The target was a DUF4174 domain-containing protein from Flavobacteriia.

Target sequence: MRLLFFIVLVCNQVLFGQTMENHLWKNRVLLIFTEDKNSADYQQQISLLEKENNELKDRKLVVYSFTKTDFLFNFESTWRNSSELFTKFNPKKANFKIWLIGLDGGIKLAQTTNLSTEKLFAIIDGMPMRKREMSTKNN

Starting antibody Fv, with heavy (HC) and light (LC) chains each numbered sequentially: VH: QVQLVQSGAEVKKPGASVKVSCKAFGYNFTAASSHWVRQAPGQGLEWVGWILLDDGETNYAQKFQGRVTMTRDTSISTAYMELSRLRSDDTAVYYCARYGESPDESFIWGQGTMVTVSS VL: DIQMTQSPSSVSASVGDRVTIACRASESVYKYLNWYQQRPGKAPQLLIYAASRLASGVPSRFSGSGSGTDFTLTINSLQPEDFATYYCQQNYGLTFTFGGGTKLEIK

In silico complex, binder last:
């Protein structure tokens, strides 16, 4: 009982704030907040992003989806318990909210409607560090 | 090179409003946030808020809620901060700063705009 | 809003001294903390980002440490050009707040 209780606590708890700091100057981050995992807005958004997964990786972009109680990393199948960022990044409790976070941890974009990959990539490709990445890659 | 140029100094009476502009040159206006920071004479830096330049979403420091409005006009690469119901303790240099994605330049700063509030 | 508390508010030191400046956040900001140097009449300049990483061109006598709520800026072997005011600034989440500043005076 004691060992199983310890293992269950560790497995069910993710310190999301520590995960976010690991992205600083390594990844751009897209945060998606939804009240309902099955909503049309959320499912449509994930479908748009997943179709372009290689283009997301090329831009060092990771995706996090949040409800009030849990989150999902990228397009994995298993949601993990956490509510840490939901209240911090959705204080107005919108049904659907997107934030784009740059490499520097700065907020670059926010909207309550679906974000097309065309717009997402245009914004990222205009960023100073992205232009540097593309220049190095083409050389 | 991005450069931020602010509007000139202003003298206002208590109860008035002031609107400070910040024009970007050497262009990269989109895909950035615009921050406003003030510094009263002899005092520290105080963050006022930010505006996202793409869609105009704003977030203000709690102290300024209800008195500050930030806007932008992307056609002329200009951000604005308006502060209403001015008090003498709003006397400060107001800086615009662009939040960048370069470790060498967290903010690219404007030259500052002195706002003096006196009766 | 996340409050940032700096100490001391001022310090007087000699060339060659080691100076330590503390910064405390009212809630965890993880490693989303920057340090700035501001000389009189100038805009602030970045010294340290991500709690401990030196900005380009910053001398190695500057160092930053900490995570969560407690952070430290250290200047080893103080130089005359280090006379300035130093600010910490958090950039975690939706708000971006500065500490009250530490004025460093050279004896």
């Amino acid at each position: 009982m004691r060992l199983l209780f310890f293992i269950v606590l560790v497995c069910n708890q993710v310190l999301f704030g520590q995960t976010m700091e690991n992205h600083l100057w390594k990844n751009r981050v897209l945060l998606i907040f939804t009240e309902d995992k099955n909503s049309a807005d959320y499912q449509q958004q994930i479908s748009l992003l997943e179709k372009e997964n290689n283009e997301l990786k090329d831009r060092k972009l990771v995706v996090y989806s949040f409800t009030k109680t849990d989150f999902l990393f990228n397009f994995e199948s298993t949601w993990r318990n956490s509510s840490e960022l939901f209240t911090k990044f959705n204080p107005k409790k919108a049904n659907f909210k997107i934030w784009l976070i740059g490499l520097d941890g700065g907020i670059k974009l926010a909207q309550t409607t679906n974000l097309s990959t065309e717009k997402l990539f245009a914004i990222i490709d205009g960023m100073p560090m992205r232009k540097r990445e593309m220049s190095t890659k083409n050389n | 090179q991005v450069q931020l140029v602010q509007s000139g100094a202003e003298v206002k009476k208590p109860g008035a409003s002031v609107k400070v502009s910040c024009k970007a040159f050497g262009y990269n206006f989109t895909a950035a946030s615009s921050h406003w920071v003030r510094q009263a004479p002899g005092q520290g830096l105080e963050w006022v808020g930010w505006i996202l330049l793409d869609d105009g979403e704003t977030n203000y420091a709690q102290k300024f809620q209800g008195r500050v409005t930030m806007t932008r006009d992307t056609s002329i690469s200009t951000a604005y901060m308006e502060l209403s119901r001015l008090r003498s303790d709003d006397t400060a240099v107001y800086y615009c700063a662009r939040y960048g994605e370069s470790p060498d330049e967290s903010f690219i700063w404007g030259q500052g705009t002195m706002v003096t509030v006196s009766s | 809003d996340i409050q940032m508390t700096q100490s001391p508010s001022s310090v007087s030191a000699s060339v060659g001294d080691r100076v330590t400046i503390a910064c405390r956040a009212s809630e965890s900001v993880y490693k989303y903390l920057n340090w700035y140097q501001q000389r009189p009449g100038k805009a602030p300049q970045l010294l340290i980002y991500a709690a401990s990483r030196l900005a380009s061109g910053v001398p190695s006598r500057f160092s930053g440490s900490g995570s969560g709520t407690d952070f430290t800026l250290t200047i080893n072997s103080l130089q005359p050009e280090d006379f300035a005011t130093y600010y910490c600034q958090q950039n975690y989440g939706l708000t971006f707040t500065f500490g009250g500043g530490t004025k460093l005076e050279i004896k």

All structures and outcomes here were predicted by computer and judged at the interface, not measured.

## Variant 1

The first variant combined HC p.Asn28Ser / LC p.Tyr32Phe. In CDR-H1, Asn28 grazed target Gly126; in CDR-L1, Tyr32 lay against target Met20, Glu21, Leu24 and Gly105 and hydrogen-bonded to the Met20 backbone.

It ranked higher than the start, and both mutations were kept. HC Ser28 made no lasting contact, while LC Phe32 still covered target Met20, Glu21 and Leu24. The ring apparently mattered more than its hydroxyl, though neither mutation can be credited alone.

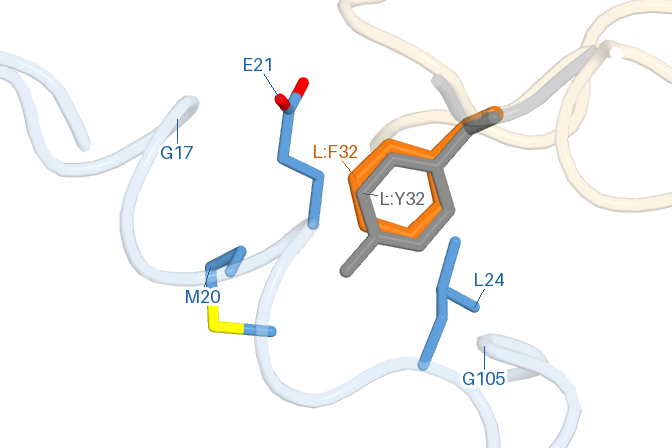
LC p.Tyr32Phe (old side chain gray, new orange) beside target Met20, Glu21 and Leu24 (blue). Throughout, dashed lines are the polar contacts of just the one model drawn; the description keeps to bonds found in a majority of the models.

## Variant 2

Next came HC p.Ser33Asp / p.Ser102Tyr. Ser33 in CDR-H1 brushed target Ile107, and Ser102 in CDR-H3 just reached target Trp25 and Met129.

Predicted affinity decreased relative to the best design so far, and both serines stayed. HC Tyr102 rested on target Pro128, Met129 and Arg132, while HC Asp33 skimmed Ile107 and Lys108. A charge beside hydrophobic Ile107 may have cost more than the added packing returned.

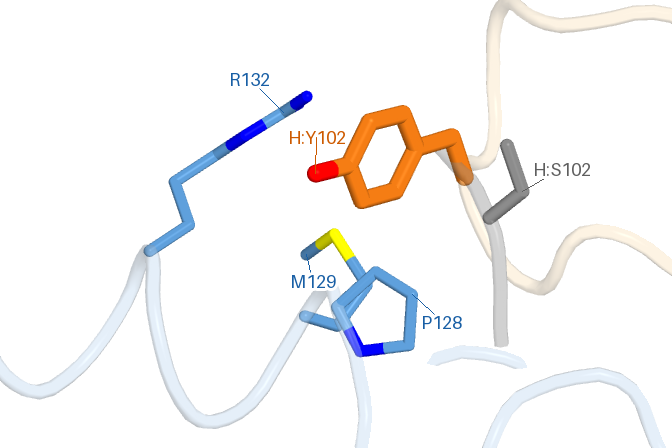
HC p.Ser102Tyr with target Pro128, Met129 and Arg132.

## Variant 3

HC p.Leu52Asn replaced a CDR-H2 leucine lying across target Ile107, Leu109 and Ala110.

The calculation strongly disfavored it, and leucine remained. No reliable binding arrangement emerged, so the new contacts are unknown. A polar amide is probably a poor partner for this nonpolar patch.

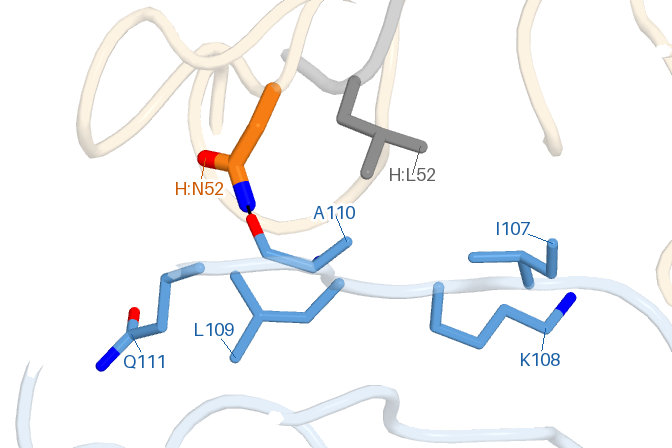
HC p.Leu52Asn with target Ile107, Leu109 and Ala110.

## Variant 4

In CDR-H3, HC p.Gly100Val added a side chain where glycine had only grazed target Asp104.

This variant was superior by the score and became the best design so far. Valine itself only brushed target Asp104 and Lys108. Elsewhere, HC Asp104 gained a salt bridge to target Arg132, and LC Ala50 and Leu94 settled against target Leu24 and Ile107, respectively. Being less flexible than glycine, valine may have acted by shaping the loop.

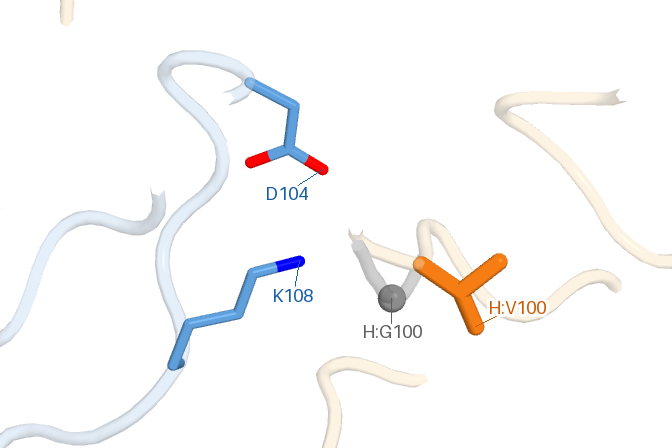
HC p.Gly100Val with target Asp104 and Lys108.

## Variant 5

HC p.Asp55Ser / p.Ser106Leu altered two loops. Asp55 in CDR-H2 lightly touched target Ala110 and Gln111, whereas Ser106 in CDR-H3 had no consistent partner.

Predicted affinity increased, and both mutations were carried forward. HC Leu106 packed against target Trp25, and HC Ser55 grazed Ala110. Covering the indole with a hydrophobic side chain plausibly helped, although removing an acid could also have contributed.

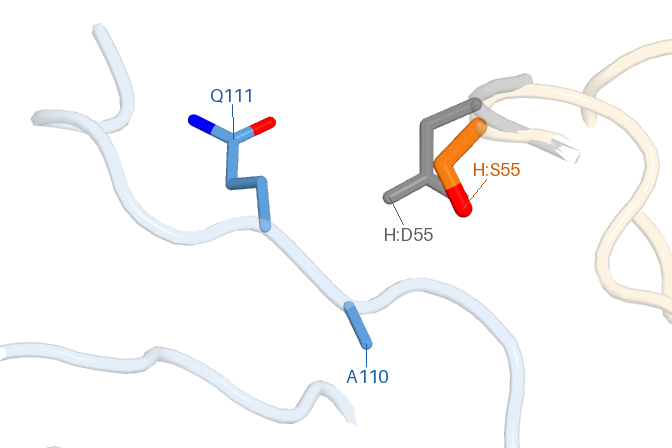
HC p.Asp55Ser with target Ala110 and Gln111.

## Variant 6

HC p.Asp54Ala / LC p.Phe96Val shrank two side chains. Asp54 in CDR-H2 leaned on target Leu109 and formed a salt bridge with Lys119; Phe96 in CDR-L3 just reached target Gly106.

The pair ranked lower and was dropped. HC Ala54 kept only a faint contact with target Leu109, and LC Val96 had no stable partner. The missing salt bridge is a likely cause, but it was not tested separately.

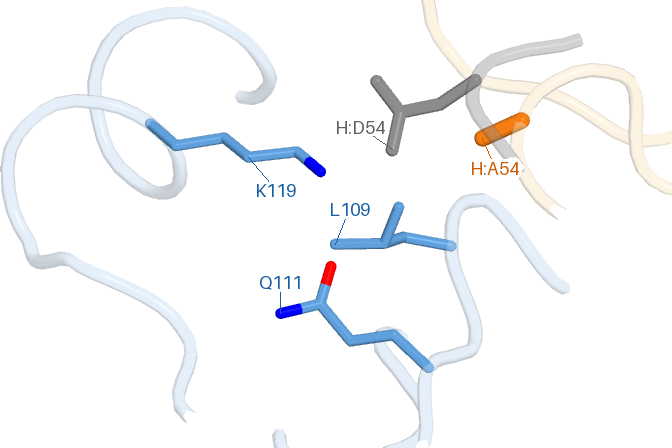
HC p.Asp54Ala with target Leu109, Gln111 and Lys119.

## Variant 7

LC p.Tyr92Phe removed the hydroxyl from a CDR-L3 tyrosine that hydrogen-bonded to target Glu84 and lay along Lys88.

The ranking was essentially unchanged, so tyrosine stayed. The new ring met target Phe16 and Gly17 instead, perhaps trading the old contacts for nonpolar packing of similar worth.

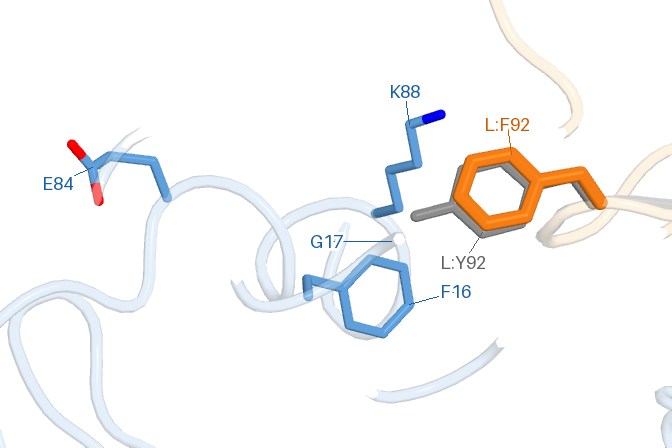
LC p.Tyr92Phe with target Phe16, Gly17, Glu84 and Lys88.

## Variant 8

HC p.Trp50Ser / LC p.Tyr92Asn changed that same tyrosine along with a CDR-H2 tryptophan seated on target Trp99 and Ile107.

Expected to be a much weaker binder, this variant was discarded. HC Ser50 no longer engaged the target, though LC Asn92 hydrogen-bonded to target Lys88. LC Glu27 lost its salt bridge to that lysine, and LC Phe32 and Leu94 lost their packing against target Met20 and Trp99, respectively. Removing two large rings probably unsettled the wider interface.

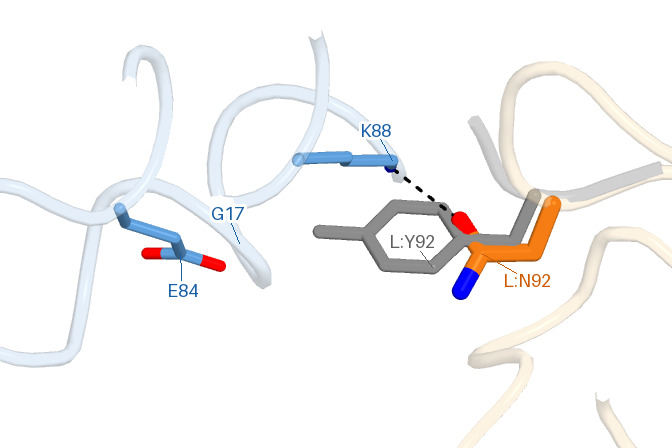
LC p.Tyr92Asn with target Gly17, Glu84 and Lys88.

## Variant 9

HC p.Thr30Ile affected a CDR-H1 residue with no persistent target contact.

Predicted affinity stayed about level, and the mutation was not adopted. Isoleucine merely grazed target Lys108, presumably burying too little surface to matter.

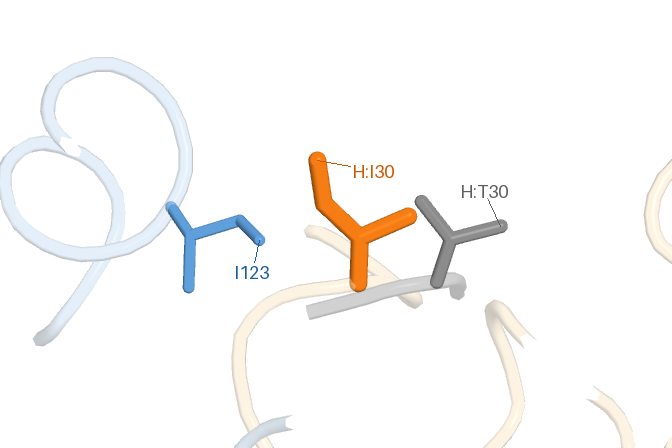
HC p.Thr30Ile with target Ile123.

## Variant 10

HC p.Asp54Glu / p.Glu101Asn changed two acids. Asp54 paired with target Lys119. Glu101 in CDR-H3 nestled among target Arg28, Leu103, Asp104, Met127 and Met129. Its side chain formed a salt bridge with Arg28 and a hydrogen bond to the Leu103 backbone, while its own backbone bonded to target Asp104 and Met129.

The variant ranked far lower and was rejected. HC Glu54 still lay on target Leu109, and HC Asn101 bonded to target Lys108 and touched Pro128, but both salt bridges vanished. Hydrogen bonds from HC Tyr99 and LC Asn91 also went. Side-chain length seemingly mattered for the first bridge, and charge for the second.

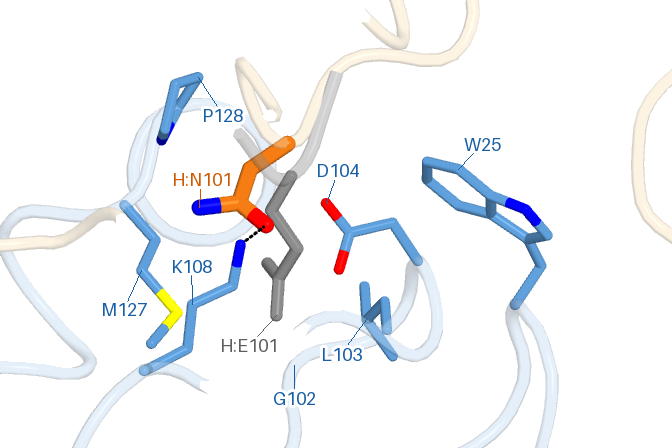
HC p.Glu101Asn with target Leu103, Asp104, Lys108 and Pro128.

## Variant 11

HC p.Asp54Trp / p.Glu101Val gave the same positions, partners of target Lys119 and Arg28, hydrophobic side chains.

It was far inferior by the score, so the acids remained. HC Trp54 covered target Leu109 and Ile123, and HC Val101 met target Trp25, Asp104 and Met129. Such packing apparently could not replace the charge pairs and hydrogen bonds.

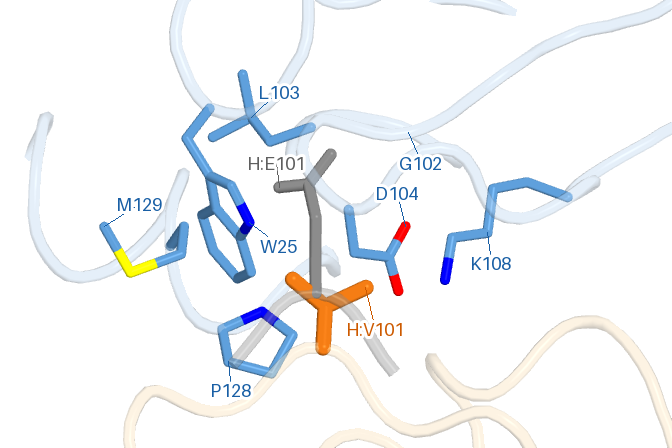
HC p.Glu101Val with target Trp25, Asp104 and Met129.

## Variant 12

HC p.Glu101Ser / LC p.Phe32Arg replaced the glutamate facing target Arg28 and the ring over target Met20, Glu21, Leu24 and Gly105.

Predicted affinity decreased sharply, and neither mutation was kept. HC Ser101 touched target Asp104 and bonded to Lys108, while LC Arg32 retained only Leu24. Losing the glutamate's network and the aromatic packing may both have hurt.

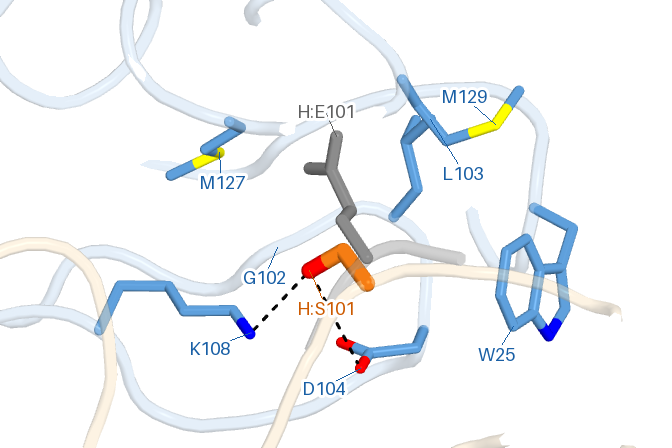
HC p.Glu101Ser with target Leu103, Asp104 and Lys108.

## Variant 13

HC p.Ser33Asp / p.Glu101Lys put an acid where serine brushed target Ile107 and reversed the charge paired with target Arg28.

Heavily disfavored by the calculation, the pair was set aside. The complex could not be modelled with confidence. Repulsion between the lysine and target Arg28 is plausible, but HC Asp33 had also appeared in an earlier lower-ranking variant.

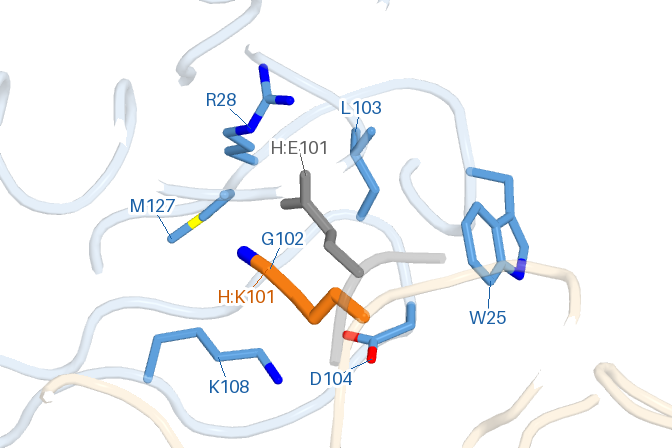
HC p.Glu101Lys with target Arg28, Leu103 and Asp104.

## Variant 14

HC p.Tyr99Gln exchanged a CDR-H3 tyrosine that rested on target Asp104 and Gly106 and bonded through its backbone to Lys108.

It ranked lower, leaving tyrosine in place. Glutamine kept the backbone bond and the Asp104 contact but lost Gly106. LC Asn91 lost its bond to target Asp104, and HC Glu101 now sat close to that like charge. The ring may therefore organize its neighbors.

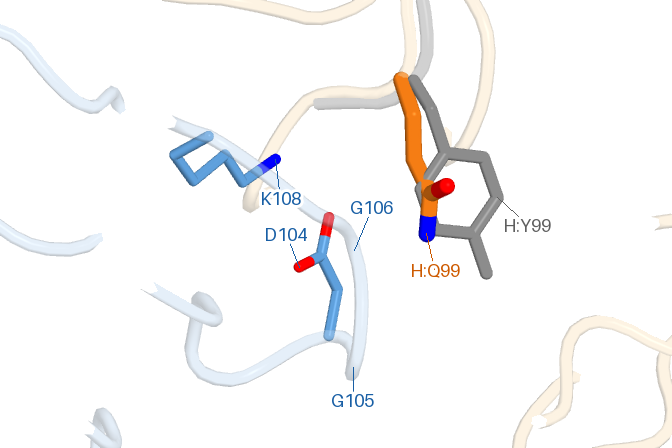
HC p.Tyr99Gln with target Asp104, Gly106 and Lys108.

## The resulting design

Variant 5 was the overall best, carrying HC p.Asn28Ser / p.Asp55Ser / p.Gly100Val / p.Ser106Leu and LC p.Tyr32Phe. It ranked far higher than the start, with a confidently predicted interface.

Final sequence: VH: QVQLVQSGAEVKKPGASVKVSCKAFGYSFTAASSHWVRQAPGQGLEWVGWILLDSGETNYAQKFQGRVTMTRDTSISTAYMELSRLRSDDTAVYYCARYVESPDELFIWGQGTMVTVSS VL: DIQMTQSPSSVSASVGDRVTIACRASESVYKFLNWYQQRPGKAPQLLIYAASRLASGVPSRFSGSGSGTDFTLTINSLQPEDFATYYCQQNYGLTFTFGGGTKLEIK

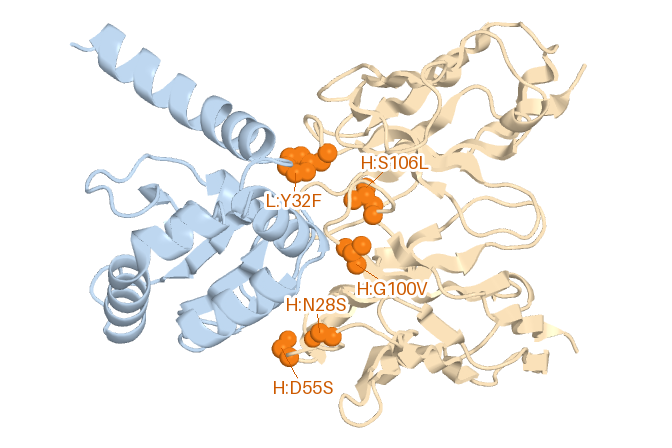
The final complex, with the target pale blue, the binder pale orange and the mutated side chains as orange spheres.

The predictions favored hydrophobic cover on the target's nonpolar patches: HC Trp50 and Leu52 across target Trp99, Ile107 and Leu109, HC Leu106 on target Trp25, and LC Phe32 over target Met20 and Leu24. They also preferred tyrosine at HC 99 and valine at HC 100, while LC 92 accepted tyrosine or phenylalanine.

Acids were favored where they met basic partners: HC Glu101 with target Arg28, and HC Asp54 with target Lys119, although neither was mutated alone. The calculations argued against breaking those pairs, putting an acid at HC 33, or replacing the interface's aromatic and hydrophobic residues with polar ones.